A lysine in one of the target's loops stood out at this site, because the starting antibody engaged both its charged tip and its backbone. The target was an N-acetyltransferase from Eubacteriales, possibly a single domain of the full protein, and the binder was an antibody Fv. Every structure and outcome here was computed, and none was measured.

Target sequence: MIRKLNENEINRVMKIWKEATIKAHDFIPEKYWIENYSIVKEEYIPKSETYVYLEESDIKGFISVINGEYIGALFIDVSCQGKGIGRKLIDYVRNIYNKLSLSVYKDNENAVNFYKKIGFQVKCEKIDKQTHKFEYIMVDKIL

Starting heavy and light chains: VH: QVQLQQSDAELVKPGASVKISCKASGYTYIEDYFHWAKQKPEQGLEWIGYITPGLGITKYNEKFKGKATLTADKSSSTAYMQLNSLTSEDSAVYFCKREDDDHWGQGTTLTVSS VL: DIQMTQSPASLSVSVGETVTITCRASENLIFFLAWYQQKQGKSPQLLVYAASFLADGVPSRFSGSGSGTQYSLKINSLQSEDFGSYYCQHDFPHRWTFGGGTRLEIK

Predicted complex (target, then binder):
């Protein structure tokens, strides 16, 4: 079941975000993500439309879309990864929005491969000078 | 590299408001951070805040809350800074910089004089 | 709020000398520190980012180092074009704090 996030559920998605992003980005110091926690919680989530995937009334993943065009976050509870939840969340927002794009670190090979497999294409690459890591800018080819 | 073009120098009276622009040329990304900084004559740099024109996210140095208002036009890749209730303490050069660029805008000199 | 203390505030040196400028922070910066050079009447120019990486076109006589709460910019064999002001900057998370600056003058 997928629905919009309720405001009282923000801490649950932030726990998923923190644990999943640290696990996915072992090439970036954990403290980078810890220091970004407040801006994600206080700025990014409130400015986005966030959808949650539920199993047995428990949130197992979420996707956040900003300005109807940018996927700012897609994270699955680490205990539930590999079960197709990410694809289901992407397909849900594809039915709502037409022009989806995202950024993903090049060294996050699992995420890059996931997005390529479901139809996103690399548009360009840039360096993130804060982390000194390359990122792909990817766009949904069904646009 | 993206070039940043700032608006021309301003001479204004105390109590007025002014709006300074910073236009990026070349390719821009939805998460580009446009920062603003203030430098009084022969003094150091002070950070004012940032805006992401693609996302509309802003953050301010507490010192400049109420003094500065950051806005943007996503379609033209232009960031704006409005300074309110001007006094002589606001006379400075104001720079913009995109976070991931090496280069700053050329600066906009603001002179507040009776 | 992070406090950044840059030292010295000014320095008179001769061409050919080696100069070290320091930046001390009130908390761990995790290598998120940049160094800028500014000539009078000009915009700042990036020298070093992420504590130790030289920006494009910066001569190898410049080097950045440090970790935790203390960072340094070193200029080996000072050249006449190196005189000006130098600033350290903490730039994480997308928030900037500048040091007070170091004016480097010819002796």
């Amino acid at each position: 079941m997928i629905r919009k996030l309720n405001e009282n559920e923000i801490n649950r998605v932030m726990k998923i975000w923190k644990e999943a992003t640290i696990k996915a980005h072992d090439f970036i110091p954990e403290k980078y993500w810890i220091e970004n926690y407040s801006i994600v919680k206080e700025e990014y989530i409130p400015k986005s439309e966030t959808y949650v995937y539920l199993e047995e009334s428990d949130i197992k993943g979420f996707i956040s879309v900003i300005n109807g065009e940018y996927i700012g976050a897609l994270f699955i509870d680490v205990s539930c990864q590999g079960k197709g939840i990410g694809r289901k969340l992407i397909d849900y927002v594809r039915n709502i929005y037409n022009k989806l794009s995202l950024s993903v670190y090049k060294d996050n090979e699992n995420a890059v491969n996931f997005y390529k497999k479901i139809g996103f294409q690399v548009k360009c690459e840039k360096i993130d000078k804060q982390t000194h890591k390359f990122e792909y800018i990817m766009v949904d080819k069904i646009l | 590299q993206v070039q940043l073009q700032q608006s021309d120098a301003e001479l204004v009276k105390p109590g007025a408001s002014v709006k300074i622009s910073c236009k990026a040329s070349g390719y821009t990304y939805i998460e580009d951070y446009f920062h603003w900084a203030k430098q009084k004559p022969e003094q150091g740099l002070e950070w004012i805040g940032y805006i992401t024109p693609g996302l509309g996210i802003t953050k301010y140095n507490e010192k400049f809350k109420g003094k500065a208002t950051l806005t943007a036009d996503k379609s033209s890749s232009t960031a704006y800074m409005q300074l309110n209730s001007l006094t002589s303490e606001d006379s400075a050069v104001y720079f913009c910089k995109r976070e991931d660029d090496d280069h700053w805008g050329q600066g906009t000199t603001l002179t507040v004089s009776s | 709020d992070i406090q950044m203390t840059q030292s010295p505030a000014s320095l008179s040196v001769s061409v050919g000398e080696t100069v070290t400028i320091t930046c001390r922070a009130s908390e761990n910066l995790i290598f998120f520190l940049a160094w800028y050079q500014q000539k009078q009447g000009k915009s700042p120019q990036l020298l070093v980012y992420a504590a130790s990486f030289l920006a494009d076109g910066v001569p190898s006589r410049f080097s950045g180092s440090g970790s935790g709460t203390q960072y340094s910019l070193k200029i080996n064999s000072l050249q006449s074009e190196d005189f000006g002001s130098y600033y350290c900057q903490h730039d994480f998370p997308h928030r900037w704090t500048f040091g007070g600056g170091t004016r480097l003058e010819i002796k």

Numbering ran sequentially along each chain, without an antibody numbering scheme. The target's lysine was Lys129, in a loop that continued through Gln130 toward His132. The site also took in a helical stretch around Tyr44 and strand residues such as Ile66 and Tyr70. Each step was made on, and compared with, the best design up to that point, called the parent sequence.

The first step was heavy-chain D100Y, in CDR-H3. Asp100 formed a salt bridge with the target's Lys126 and hydrogen-bonded with Lys129, although it also lay near the like-charged Asp128. Computed binding went down. The variant could not be placed reliably, so its contacts were unknown. Losing the salt bridge and adding a bulky ring probably outweighed any relief from repulsion.

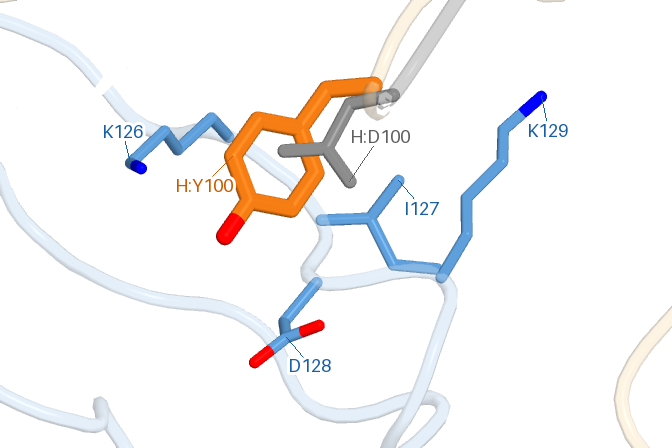
Heavy-chain D100Y beside Lys126, Asp128 and Lys129, with the old side chain in gray, the new one in orange and target residues in blue. Each close-up shows one of several predicted models, with close polar atoms joined by dashes; some don't hold up in repeat predictions, and the text doesn't count them.

Heavy-chain G54A added a methyl group in CDR-H2, where Gly54 made a backbone hydrogen bond to the target's Asn67. This variant was predicted to bind more tightly and became the parent sequence. Ala54 kept the hydrogen bond, while heavy-chain Tyr29 lost touch with the target's Cys124. No new contact explained the gain, but replacing a flexible glycine may have steadied the loop.

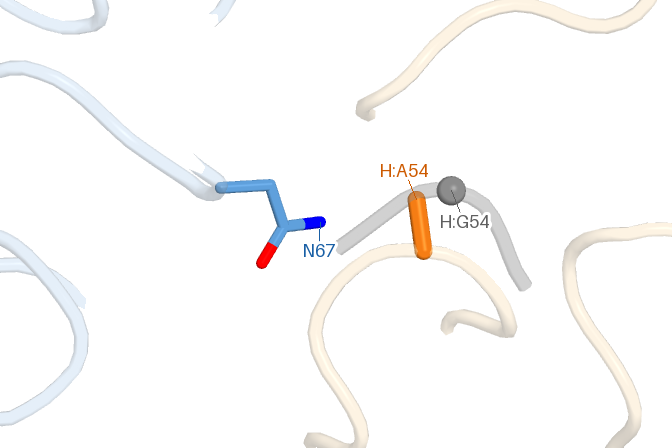
Heavy-chain G54A next to the target's Asn67.

In CDR-H1, heavy-chain Y33W replaced a tyrosine that hydrogen-bonded to the target's Tyr44. Computed binding stayed about level, and Tyr33 was kept. The tryptophan lay against Ile39 and Tyr44 without that bond, so nonpolar contact seemed to make up for the polar one.

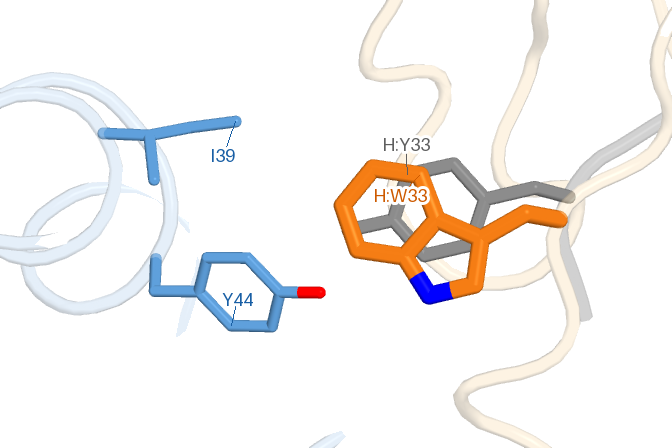
Heavy-chain Y33W with the target's Ile39 and Tyr44.

Heavy-chain E31G removed a CDR-H1 side chain that rested against the target's Tyr44 and Tyr70. The calculation had no real preference, and the parent sequence stood. Glycine made no lasting contact with the target, which suggested that the glutamate contributed little overall.

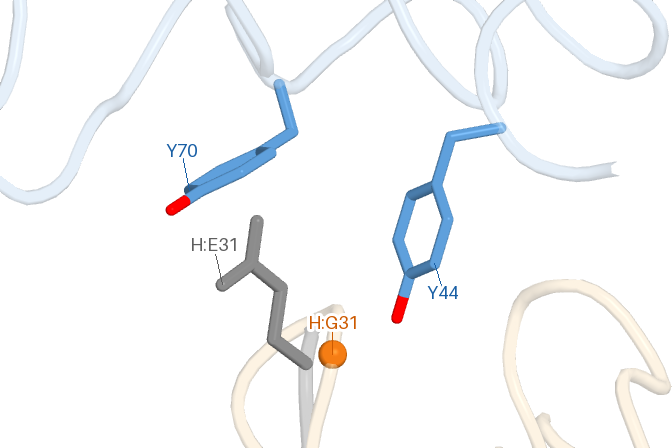
Heavy-chain E31G near the target's Tyr44 and Tyr70.

Light-chain A50I/F53W enlarged two CDR-L2 residues that both touched the target's His132. The pair was disfavored by the calculation and was dropped. No dependable binding geometry emerged. Crowding around the histidine was a plausible cause, though neither substitution was tested alone.

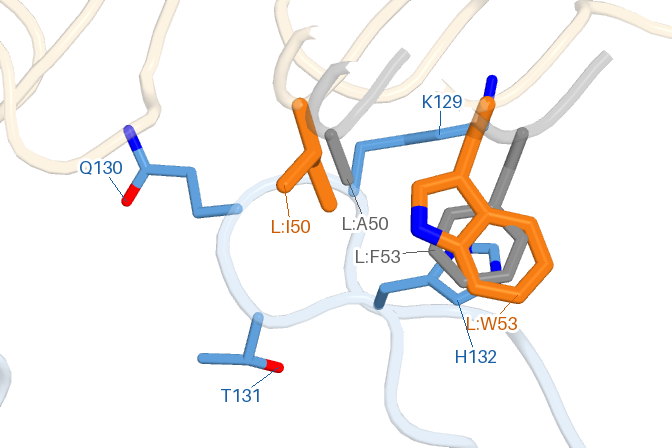
Light-chain A50I/F53W beside the target's Lys129, Gln130, Thr131 and His132.

Back in CDR-H3, heavy-chain D102Y changed the aspartate that formed a salt bridge with the target's Lys129. The result was expected to be a weaker binder, so Asp102 stayed. The model left the variant's position uncertain. A neutral ring probably made a poor replacement for a carboxylate facing lysine.

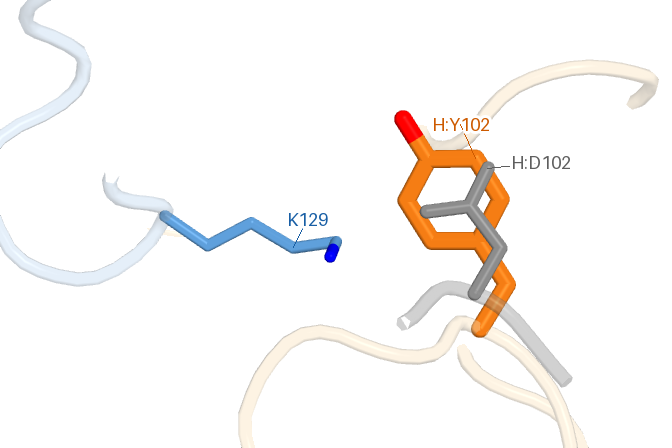
Heavy-chain D102Y and the target's Lys129.

Heavy-chain I57N altered a CDR-H2 isoleucine that nestled against Glu43, Tyr44 and Lys47 on the target helix. Computed binding went down sharply, and the substitution was discarded. There was no trustworthy model of the new contacts. Glutamate and lysine have nonpolar stems beneath their charged tips, and together with the tyrosine ring these likely offered a surface better suited to isoleucine than to a polar amide.

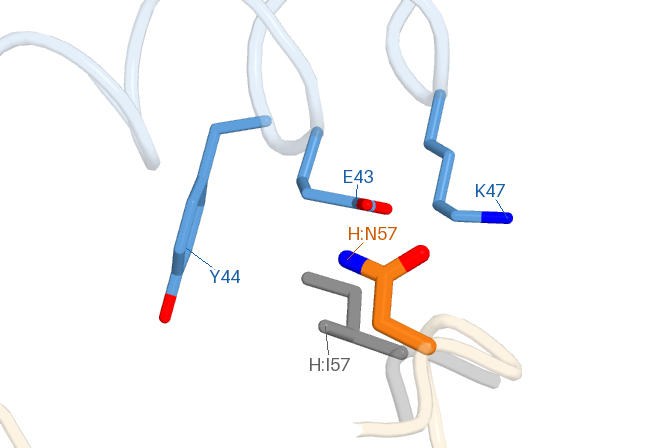
Heavy-chain I57N overlaid on the parent pose, with the target's Glu43, Tyr44 and Lys47.

Light-chain Y49V shortened a framework residue that leaned on the target's Ile127, Lys129 and His132. Predicted binding was essentially unchanged, leaving Tyr49 in place. Valine only grazed Lys129 and His132, so the ring's broader contact appeared dispensable.

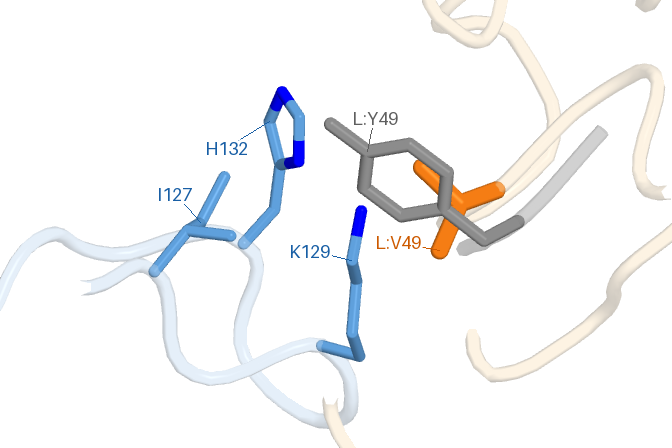
Light-chain Y49V facing the target's Ile127, Lys129 and His132.

The next step combined heavy-chain I30V with light-chain D91N. Ile30, in CDR-H1, touched the target's Ile66, Glu69 and Tyr70, while Asp91, in CDR-L3, made a backbone hydrogen bond to Gln130. The modelled interface improved, and both substitutions entered the parent sequence. Val30 still met Ile66 and Tyr70 but no longer Glu69, and Asn91 preserved the backbone bond. A better fit of the smaller valine or removal of an unpaired charge could have helped, but their effects could not be separated.

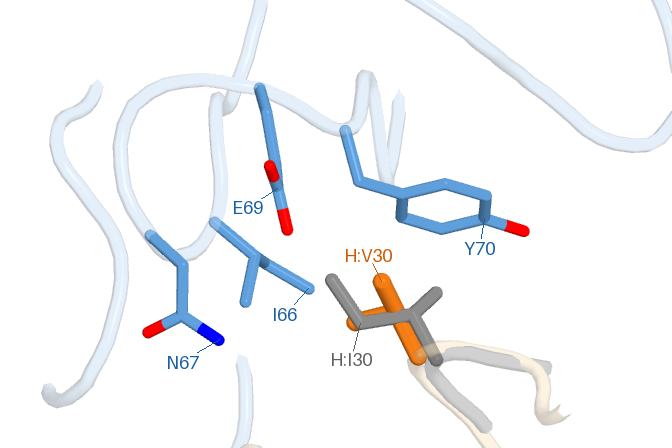
Heavy-chain I30V with the target's Ile66, Glu69 and Tyr70.

Heavy-chain L55Y put a ring in CDR-H2 where leucine contacted the target's Tyr44, Lys47 and Ile66. The variant was predicted to bind about as well as before and was not adopted. Tyr55 reached Tyr44 and Ile66 but not Lys47. Heavy-chain Asp100 and light-chain His94 gained contact with the target's Lys129 and Gln130, respectively, while heavy-chain Val30 slipped off Ile66 and Glu31 off Tyr44. The gains and losses may have canceled.

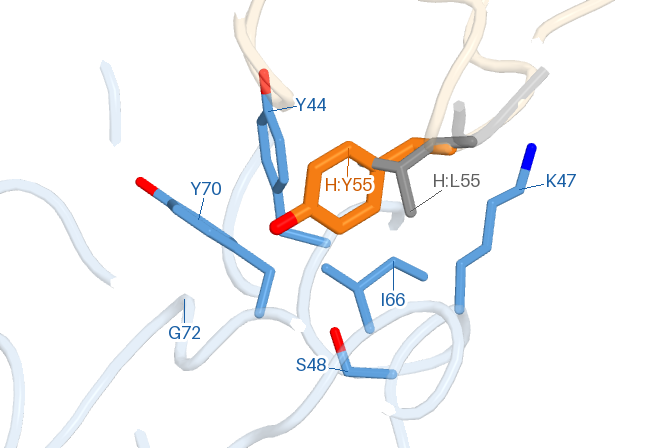
Heavy-chain L55Y among the target's Tyr44, Lys47, Ile66 and Tyr70.

Light-chain F31G took away a CDR-L1 ring that sat against the target's Pro29. Computed binding hardly moved, and Phe31 was retained. Glycine had no persistent contact, implying that this ring was not a major anchor.

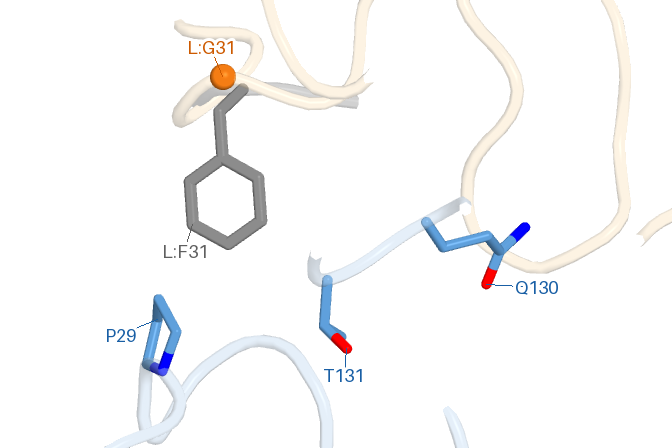
Light-chain F31G near the target's Pro29, Gln130 and Thr131.

Heavy-chain E99Q swapped an acid for its amide in CDR-H3, where Glu99 only brushed the target's Gln130. This variant was expected to be a much stronger binder and took over as the parent sequence. Gln99 itself still made only glancing contact with Gln130. The new interactions came from the light chain, where the backbone of Pro93 hydrogen-bonded to Gln130 and His94 hydrogen-bonded to the target's Asn36. Burying a charge without a partner is costly, so neutralizing this one may have let the neighboring CDR-L3 settle against the target.

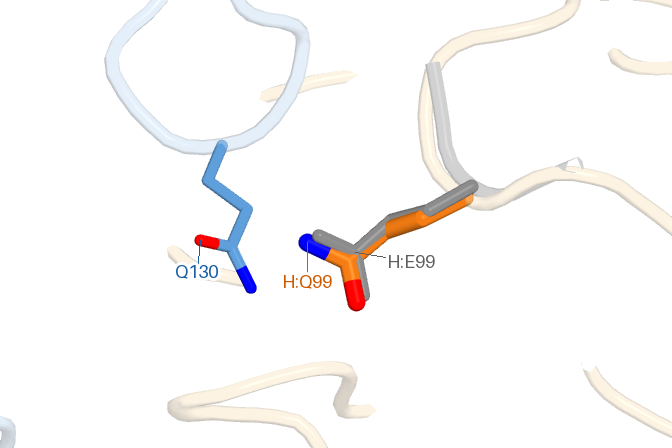
Heavy-chain E99Q beside the target's Gln130.

Heavy-chain A54L enlarged the alanine whose backbone bonded to the target's Asn67. The modelled interface neither improved nor deteriorated appreciably, so Ala54 remained. Leucine lay against Ile66 and Asn67 without the hydrogen bond. Heavy-chain Tyr29 traded the target's Lys126 for Ser101 and Lys123, with a backbone bond to the serine, while heavy-chain Val30 and Glu31 lost Ile66 and Tyr44, respectively. The extra bulk seemed to rearrange contacts without adding net benefit.

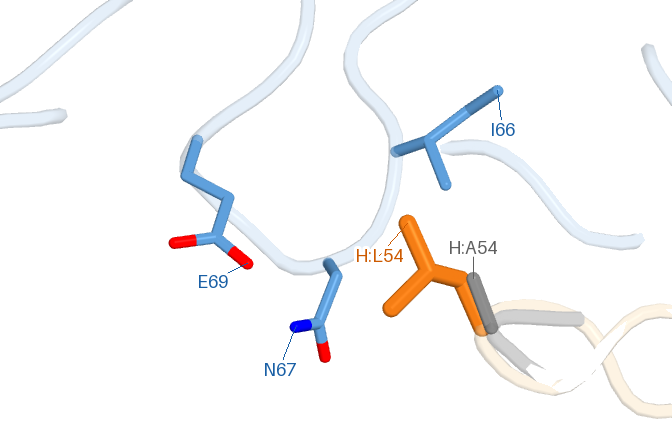
Heavy-chain A54L with the target's Ile66, Asn67 and Glu69.

Light-chain Y49G/H94F changed both the framework tyrosine touching the target's Ile127, Lys129 and His132 and the CDR-L3 histidine bonded to Asn36. The design was predicted to bind far more weakly and was set aside. Gly49 held no stable contact, and Phe94 rested on Asn36 and Ile39 with no hydrogen bond. On the heavy chain, Glu31 lost its bond to the target's Tyr70, Tyr33 left Ile39, and Leu55 left Lys47. The earlier tolerance of valine at position 49 might point to the histidine, but glycine removes more and could have unsettled the framework, so neither substitution could be singled out.

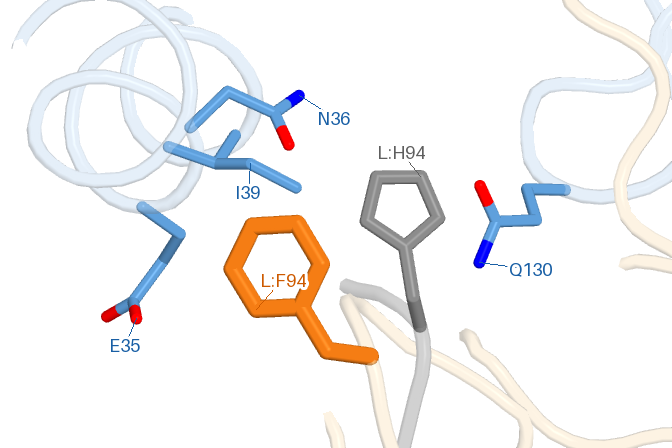
Light-chain H94F near the target's Glu35, Asn36, Ile39 and Gln130.

The best design overall carried heavy-chain I30V/G54A/E99Q and light-chain D91N. Its interface was modelled with confidence, and it was predicted to bind far more tightly than the starting antibody.

Final sequences: VH: QVQLQQSDAELVKPGASVKISCKASGYTYVEDYFHWAKQKPEQGLEWIGYITPALGITKYNEKFKGKATLTADKSSSTAYMQLNSLTSEDSAVYFCKRQDDDHWGQGTTLTVSS VL: DIQMTQSPASLSVSVGETVTITCRASENLIFFLAWYQQKQGKSPQLLVYAASFLADGVPSRFSGSGSGTQYSLKINSLQSEDFGSYYCQHNFPHRWTFGGGTRLEIK

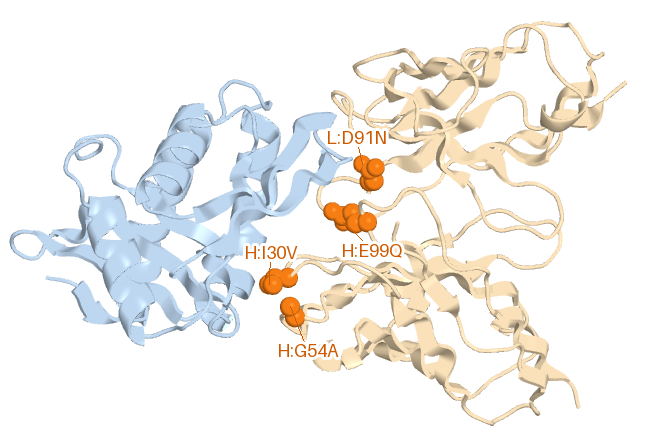
The whole final complex, with the target in pale blue, the binder in pale orange and side chains that differ from the start as orange spheres.

For this target, the predictions favored acids that had a positive partner, namely heavy-chain Asp100 at the target's Lys126 and heavy-chain Asp102 at Lys129. Near Gln130 they favored neutral amides, clearly at heavy-chain 99 and less certainly at light-chain 91. The helix around Tyr44 suited a nonpolar side chain at heavy-chain 57. Alanine was enough at heavy-chain 54 beside Asn67, and valine at heavy-chain 30 fitted against Ile66 and Tyr70. Light-chain His94, with its bond to the target's Asn36, looked worth preserving.

Heavy-chain 31, 33 and 55 and light-chain 31 and 49 each tolerated a single substitution without predicted gain. The calculations argued against tyrosine in place of either salt-bridging aspartate, asparagine at heavy-chain 57, enlarging light-chain 50 and 53 together around the target's His132, and combining glycine at light-chain 49 with phenylalanine at 94.